Q: An arginine on a strand of the target, next to a patch of valine and leucine, marks this site on a bacterial formyltetrahydrofolate deformylase. The binder is a helical, 64-residue minibinder.

Target sequence: MTRVVVTAFGPDRPGIVAAVTGALVERGANLADTAMTNLAGQFAMVLVVEVPEGEQADALEEALAARTAPLGLTVVVRPLPEGDDATTGPQTDGRSAWAVSVYGADRPGIVHQVSALLAQHGANVVDLTTRTVGSTGAPAYVMLLEVTLPADRDVEPLASDLRRLSADLDVEIHLRPDDADVL

Starting binder: QSYAFRKQMRKLRIFAGFLPEYSPQAAEHKAEFLDQEMAENARYGMLTPEELAYLRRVLRRIMQ

The two are predicted to dock like this:
């Protein structure tokens, strides 16, 4: 078995996941990991798939595209780098995991400023959610990020810079360890 | 447990603990955010009814 990454996106429609996964199973594939999102009527999904030896990424891509074209999906298949002792679970690769929350009035450029600061500290954004809340007339912006830092990186310089950004933008920003053991 | 379930459990648990409740308005905002997250999880069918019920129980305990 070899591994590929399948990316699919397009308008959200009933049956998308079943169509993509059904086409993969018909070709003898095993689904290892999946991530998907739906936003503003648009669907996006990334799958790590184990396929039979000899299955070519280009051939699989064409087969998936033919199966999913009536649904309006774009599908891309890429080989996943071979030959390691990679795990099937979430991989920090020794990196520490952290969560960042932002809450307050919507400010122009807030996503960029927070993400740029994270990048300056070597943080990788694993997940980002933004929402506007306050349907009753007092709107607020919520941004939630899961990030990883290099394994030996001191988090305090990032925490200090986030506190400064919080004051500059007049929004609440909080940082805490992402404790996976609680689950 | 599926990857999707583990991801949503972590997201809801961690961020429900982070969002502020220092005023009635902030608490209402937190509740609205968490309701929107649960509604989207139910709508798009990545989680089973049992997984959704479990997430709701955890959320209720976090919100106290």
């Amino acid at each position: 078995m070899t591994r590929v990454v399948v990316t699919a996106f397009g308008p959200d429609r009933p049956g998308i996941v079943a169509a993509v996964t059904g086409a993969l199973v018909e070709r003898g594939a095993n689904l290892a990991d999946t991530a998907m999102t739906n936003l503003a009527g648009q669907f996006a999904m990334v799958l790590v798939v184990e396929v039979p030896e000899g299955e070519q990424a280009d051939a699989l891509e064409e087969a998936l595209a033919a199966r999913t074209a009536p649904l309006g999906l774009t599908v891309v298949v890429r080989p996943l780098p071979e030959g390691d002792d990679a795990t099937t679970g979430p991989q920090t690769d020794g990196r520490s995991a952290w969560a960042v929350s932002v809450y307050g009035a919507d400010r122009p450029g807030i996503v960029h400023q927070v993400s740029a600061l994270l990048a300056q500290h070597g943080a990788n954004v694993v997940d980002l959610t933004t929402r506007t809340v306050g349907s009753t007339g007092a709107p607020a912006y919520v941004m939630l990020l899961e990030v990883t830092l290099p394994a030996d990186r001191d988090v305090e310089p990032l925490a200090s810079d986030l506190r400064r950004l919080s004051a500059d933008l007049d929004v609440e920003i909080h940082l805490r360890p992402d404790d996976a053991d609680v689950l | 447990q599926s990857y999707a379930f583990r991801k949503q459990m972590r997201k809801l648990r961690i961020f429900a603990g982070f969002l502020p409740e220092y005023s009635p308005q902030a608490a209402e905002h937190k509740a609205e955010f968490l309701d929107q997250e649960m509604a989207e999880n139910a709508r798009y069918g990545m989680l089973t009814p049992e997984e959704l019920a479990y997430l709701r129980r955890v959320l209720r305990r976090i919100m106290q």

What kind of evidence is there?

A: All structures and outcomes here are computational predictions about the interface, not measurements. Each step mutates the parent, meaning the best binder so far, and is compared with it.

Q: Would swapping the parent for the variant with E to A at position 32 improve predicted binding?

A: No, it's a lateral change. Alanine, in helix 2, still rests on target V133 but loses the hydrogen bonds to the backbone of target G134 and S135. New polar contacts elsewhere may compensate. The parent stays.

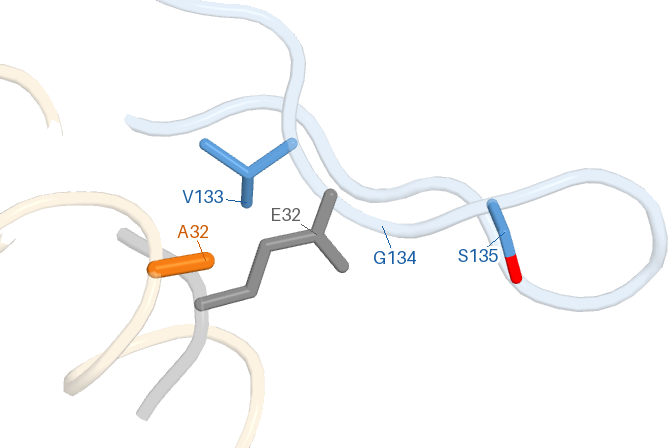
E to A at position 32 near target V133, G134 and S135, with the old side chain gray, the new one orange and target residues blue. These views use one predicted model apiece and draw its polar contacts as dashes; the text goes by what most predictions agree on, which may be fewer bonds.

Q: True or false: F to G at position 33 strengthens predicted binding.

A: False; it gets weaker, and the mutation is dropped. The parent's F33 lies against target R131, V142 and L144, while the variant has no reliable placement. Glycine probably leaves that patch uncovered and may loosen helix 2.

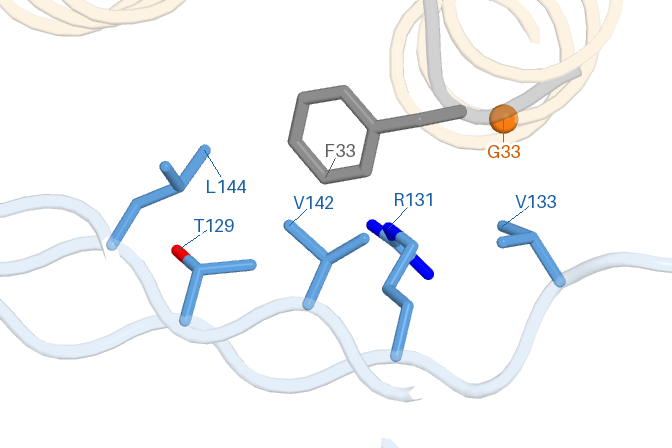
F to G at position 33, laid onto the parent's pose, with target R131, V142 and L144.

Q: Does combining Y to W at position 3, E to R at 32 and F to W at 33 compromise predicted binding?

A: Yes, it does, so the parent stays. The model cannot place this variant confidently. Tryptophan might crowd target T34 and A35 from position 3, or target V142 and L144 from position 33, and the new arginine might repel target R131. The effects cannot be separated.

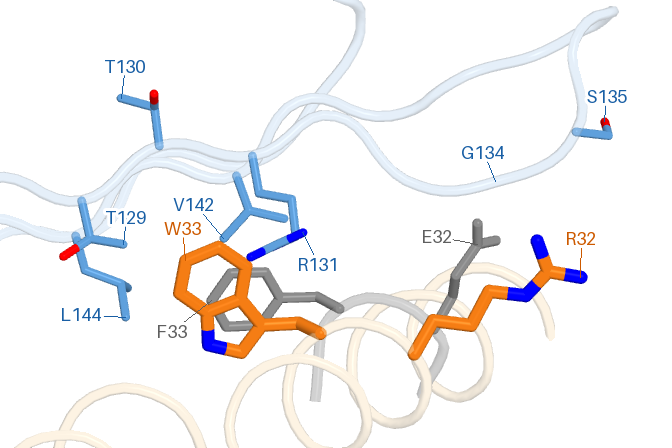
F to W at position 33 and E to R at 32, with target R131, G134, V142 and L144.

Q: I'm curious whether Y to L at position 3, I to Y at 14 and L to M at 19 leave the target bound more firmly in the model.

A: No, about as firmly. Along helix 1, L3 shifts from target T34 and A35 to D33, Y14 reaches target R176 as well as A99, and M19 meets target Y103. Binder K7 loses its salt bridge to target D127, so gains and losses may cancel. None is kept.

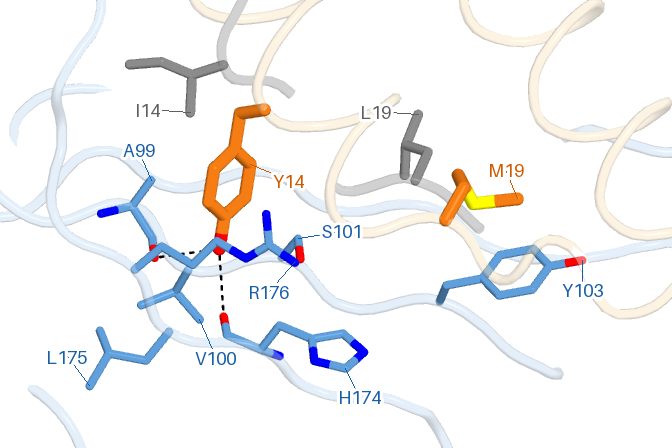
I to Y at position 14 and L to M at 19, with target A99, Y103 and R176.

Q: Assess whether M to Q at position 46 is likely to gain or lose affinity.

A: Likely neither; predicted affinity holds. Both side chains lean on target M36 from a binder loop, suggesting that a polar group of similar length is tolerated there. The parent keeps methionine.

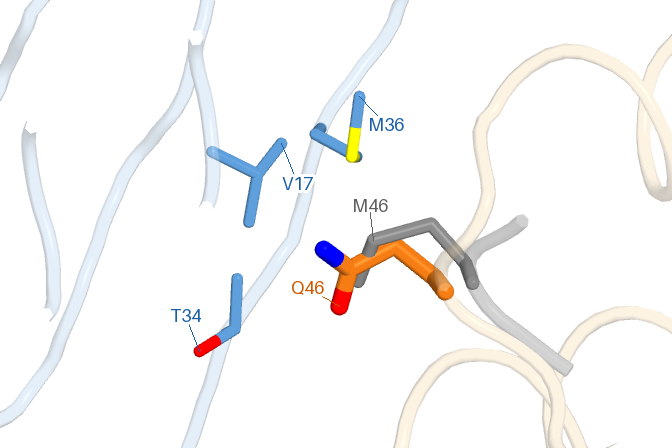
M to Q at position 46, with target V17, T34 and M36.

Q: Summarise the predicted binding consequence of Y to D at position 22.

A: Essentially unaltered binding, so the parent stands. Y22, in a loop, touches and hydrogen-bonds to target E172, whereas aspartate finds no lasting partner. Either that contact matters little, or gains such as a salt bridge from binder R13 to target D178 offset it.

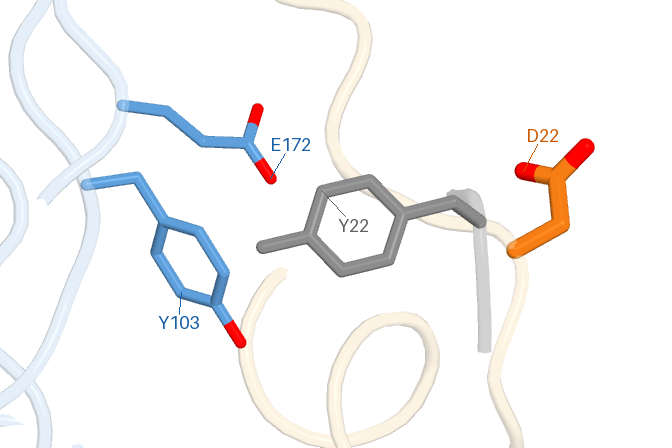
Y to D at position 22, with target Y103 and E172.

Q: Would adopting H to T at position 29, E to V at 32 and E to I at 37 improve predicted binding?

A: No, it's a setback, and they are discarded. The pose becomes uncertain. The mutations remove H29, which hydrogen-bonds to target Y103, and E37, which pairs with target R131, along with E32's hydrogen bonds. They also put three beta-branched residues in helix 2, which could destabilize it.

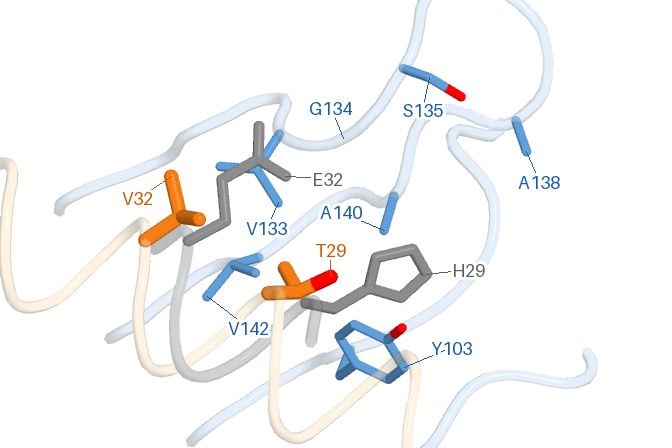
H to T at position 29 and E to V at 32, with target Y103, V133, G134 and S135.

Q: True or false: I to K at position 14, Q to F at 25 and A to I at 26 together strengthen predicted binding.

A: False; it gets weaker, with no dependable pose, and the parent stays. Lysine brings a charge where I14 covers target A99, while the others add bulk where Q25 meets target A138 and A26 meets target Y103. Any of these could be responsible.

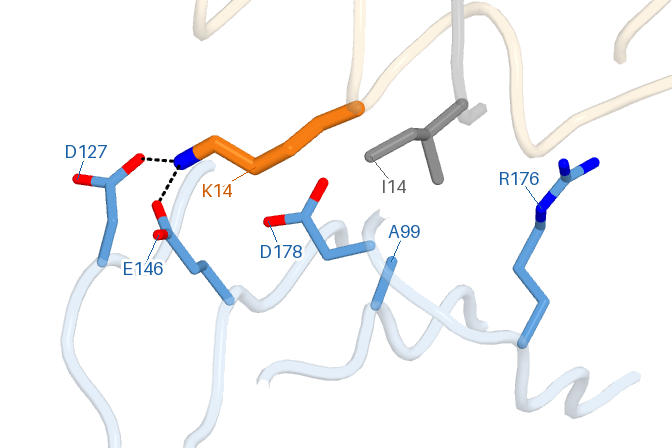
I to K at position 14, with target A99, E146 and D178.

Q: Does H to Y at position 29 compromise predicted binding?

A: Yes, and histidine is retained. H29 nestles among target Y103, V133 and A140, hydrogen-bonding to Y103 and the backbone of A138. The variant's placement is unreliable, but the larger ring plausibly cannot reproduce that fit.

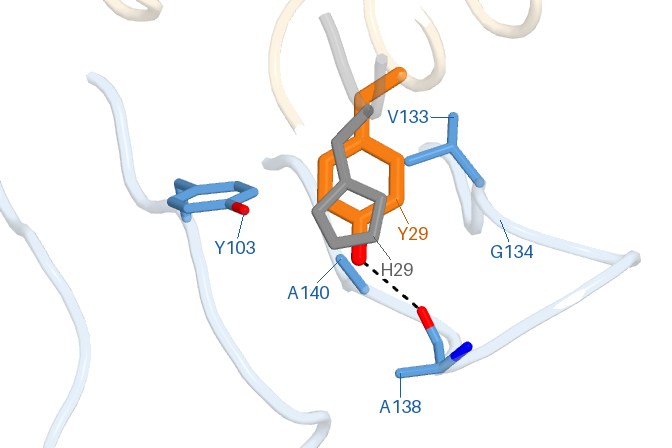
H to Y at position 29, with target Y103, V133, A138 and A140.

Q: Do K to N at position 7, Y to M at 22 and F to Q at 33 leave the target bound more firmly in the model?

A: No, less firmly, so none carries forward. The model finds no convincing arrangement. Asparagine cannot make K7's salt bridge to target D127, methionine lacks Y22's hydroxyl for target E172, and glutamine brings a polar tip to target V142 and L144. The blame cannot be assigned.

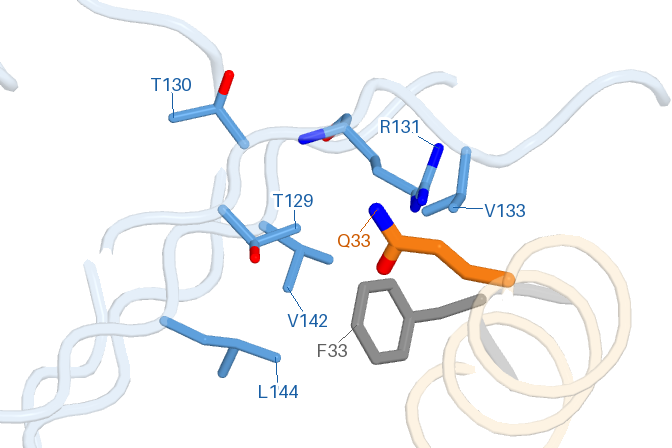
F to Q at position 33, laid onto the parent's pose, with target R131, V142 and L144.

Q: Assess the likely effect on affinity of E to R at position 21, Y to M at 22 and F to M at 33.

A: A predicted gain, and this becomes the parent. M33 lies along target T129, T130, R131 and V142, perhaps because a flexible nonpolar chain follows the strand well. R21 grazes target E172 and H174, where glutamate had no steady partner, and M22 gives up the hydrogen bond to E172. Binder F18 extends to target V100 and L144, though H29 loses some contacts. The credit belongs to the set.

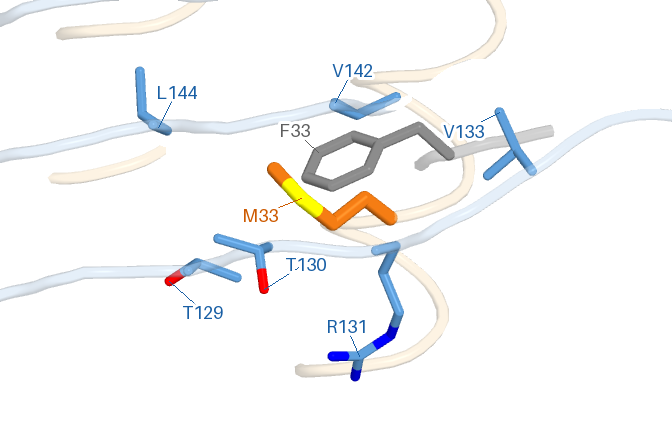
F to M at position 33, with target T129, T130, R131 and V142.

Q: Summarise the predicted binding consequence of K to M at position 30.

A: Greatly enhanced binding, giving a new parent. K30, in helix 2, touches target V142 and hydrogen-bonds to target S101 and the backbone of V102 and M143. Methionine gives up those bonds and settles against target V142 and L144. Burying lysine's charge probably costs more than its hydrogen bonds repay.

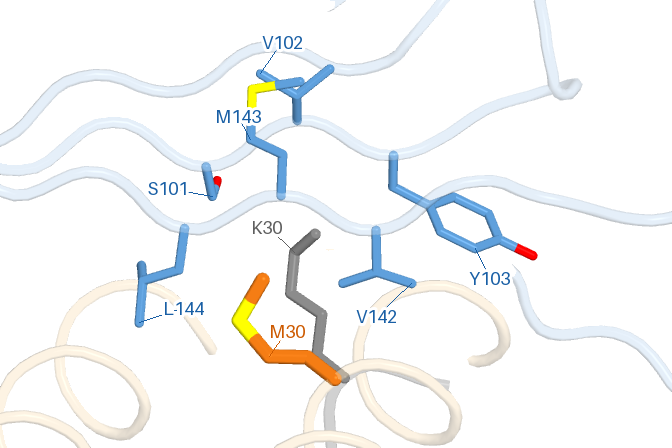
K to M at position 30, with target S101, V142, M143 and L144.

Q: Would switching to F to Y at position 18, R to A at 21 and E to Q at 40 improve predicted binding?

A: No, it's a large setback, and the parent stays. Y18 adds hydrogen bonds to the backbone of target A99, V100, H174 and R176, but loses F18's packing on V100 and L144. A21 no longer lies against target H174, and Q40 trades the salt bridge to target R131 for contact with N38. Burying a hydroxyl may be costly, though no variant tests that alone.

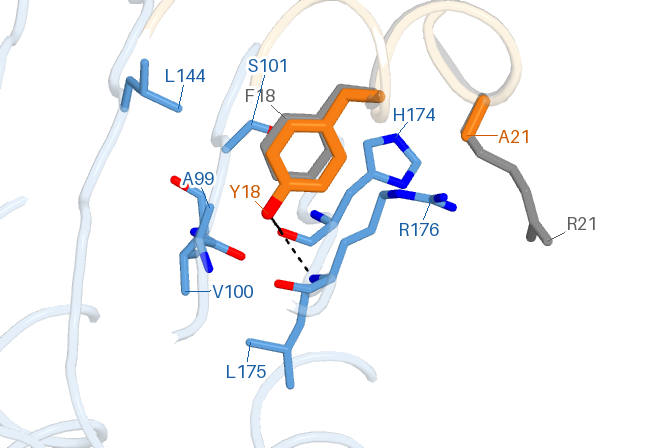
F to Y at position 18 and R to A at 21, with target A99, V100, H174 and R176.

Q: True or false: K to R at position 11, R to Y at 21 and E to M at 40 strengthen predicted binding.

A: True, it improves, and all three join the parent. R11 preserves lysine's salt bridge to target D127 and hydrogen bond to T129. Y21 stays against target H174 and adds packing and a hydrogen bond with R176. M40 spreads over target M36, T37 and N38, while binder E37 takes over the salt bridge to target R131. Broader packing with the charge pairing preserved may explain the joint gain.

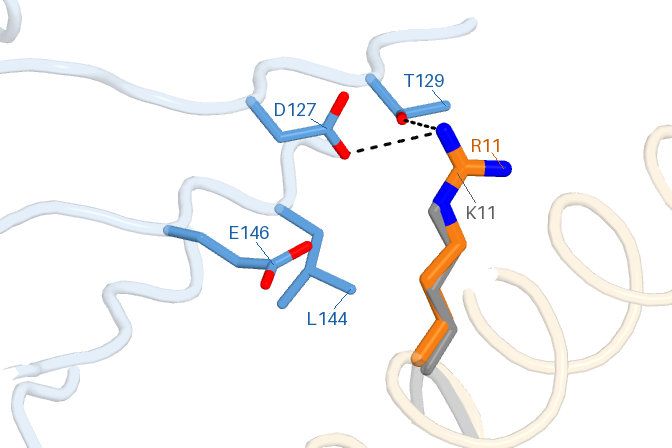
K to R at position 11, with target D127, T129, L144 and E146.

Q: Do M to L at position 9, G to V at 17 and R to Q at 43 compromise predicted binding?

A: Yes, severely, so they are dropped. Positions 9 and 43 lose only faint contacts, with target L183 and N38. V17 presses on target R176 where glycine's backbone makes a hydrogen bond, and binder Y21 loses its own bond to R176. Crowding by valine is a plausible but unisolated cause.

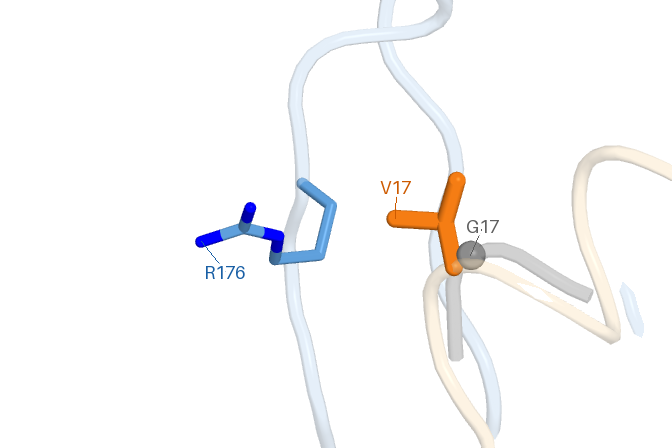
G to V at position 17, with target R176.

Q: I'm curious whether R to I at position 11 leaves the target bound more firmly in the model.

A: No, far less firmly, and arginine stays. Isoleucine only brushes target D127, L144 and E146, losing the salt bridge to D127 and the hydrogen bond to target T129. This acidic spot appears to need a long, positive side chain.

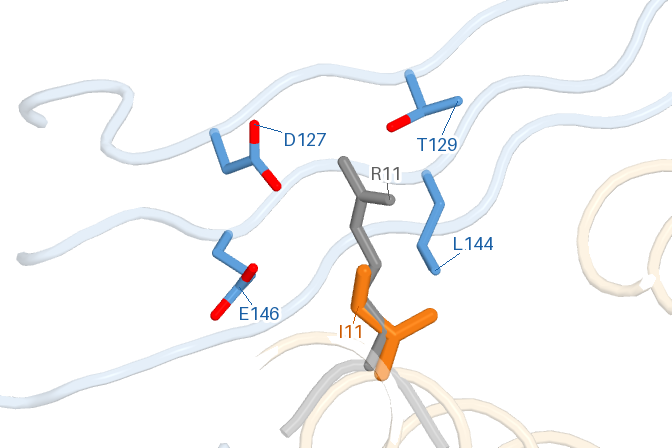
R to I at position 11, with target D127, T129, L144 and E146.

Q: Assess whether A to G at position 26 is likely to gain or lose affinity.

A: Likely neither; predicted affinity holds, and the parent remains. Without alanine's methyl group, contact with target Y103 fades, while binder M46 picks up target M45. The methyl seems to contribute little.

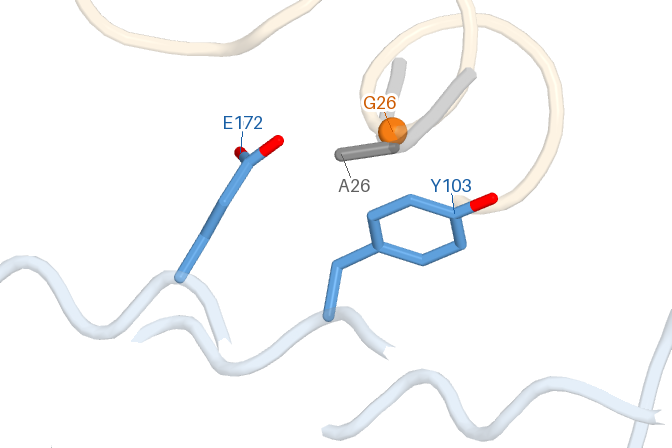
A to G at position 26, with target Y103 and E172.

Q: Which design comes out best overall?

A: The one carrying R11, Y21, M22, M30, M33 and M40. It has a confidently modelled interface and is predicted to bind far better than the start.

Final binder: QSYAFRKQMRRLRIFAGFLPYMSPQAAEHMAEMLDQEMAMNARYGMLTPEELAYLRRVLRRIMQ

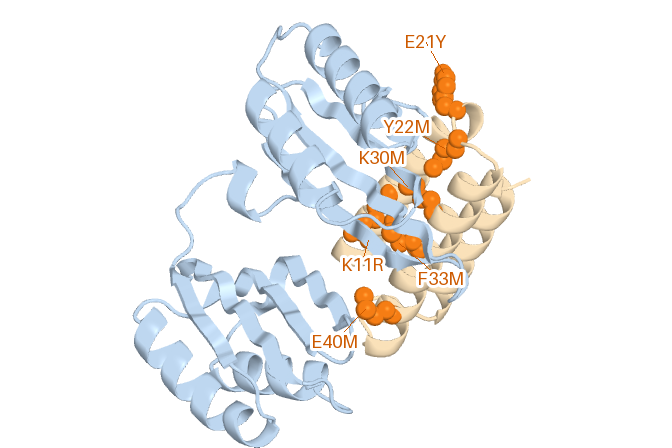
The whole final complex, with the target pale blue, the binder pale orange and side chains that differ from the start as orange spheres.

Q: What does this target want from a binder?

A: The predictions favor a nonpolar center with paired charges around it. The clearest single-mutation evidence supports methionine at binder position 30 against target V142 and L144, a positive side chain at 11 for target D127, histidine over tyrosine at 29 beside target Y103, and nonpolar bulk at 33.

With evidence only from combined mutations, they favor methionine at 33 and 40, phenylalanine at 18 across target A99 and S101, and glycine at 17 with tyrosine at 21 around target R176. Binder E37 supplies the partner for target R131. Positions 22, 26, 32 and 46 each tolerate the single substitution tried.

The predictions argue against burying a charge at 30, removing the charge at 11 or stripping the side chain from 33, and more tentatively against adding bulk at 17 or a hydroxyl at 18. Extra hydrogen bonds alone do not ensure better predicted binding.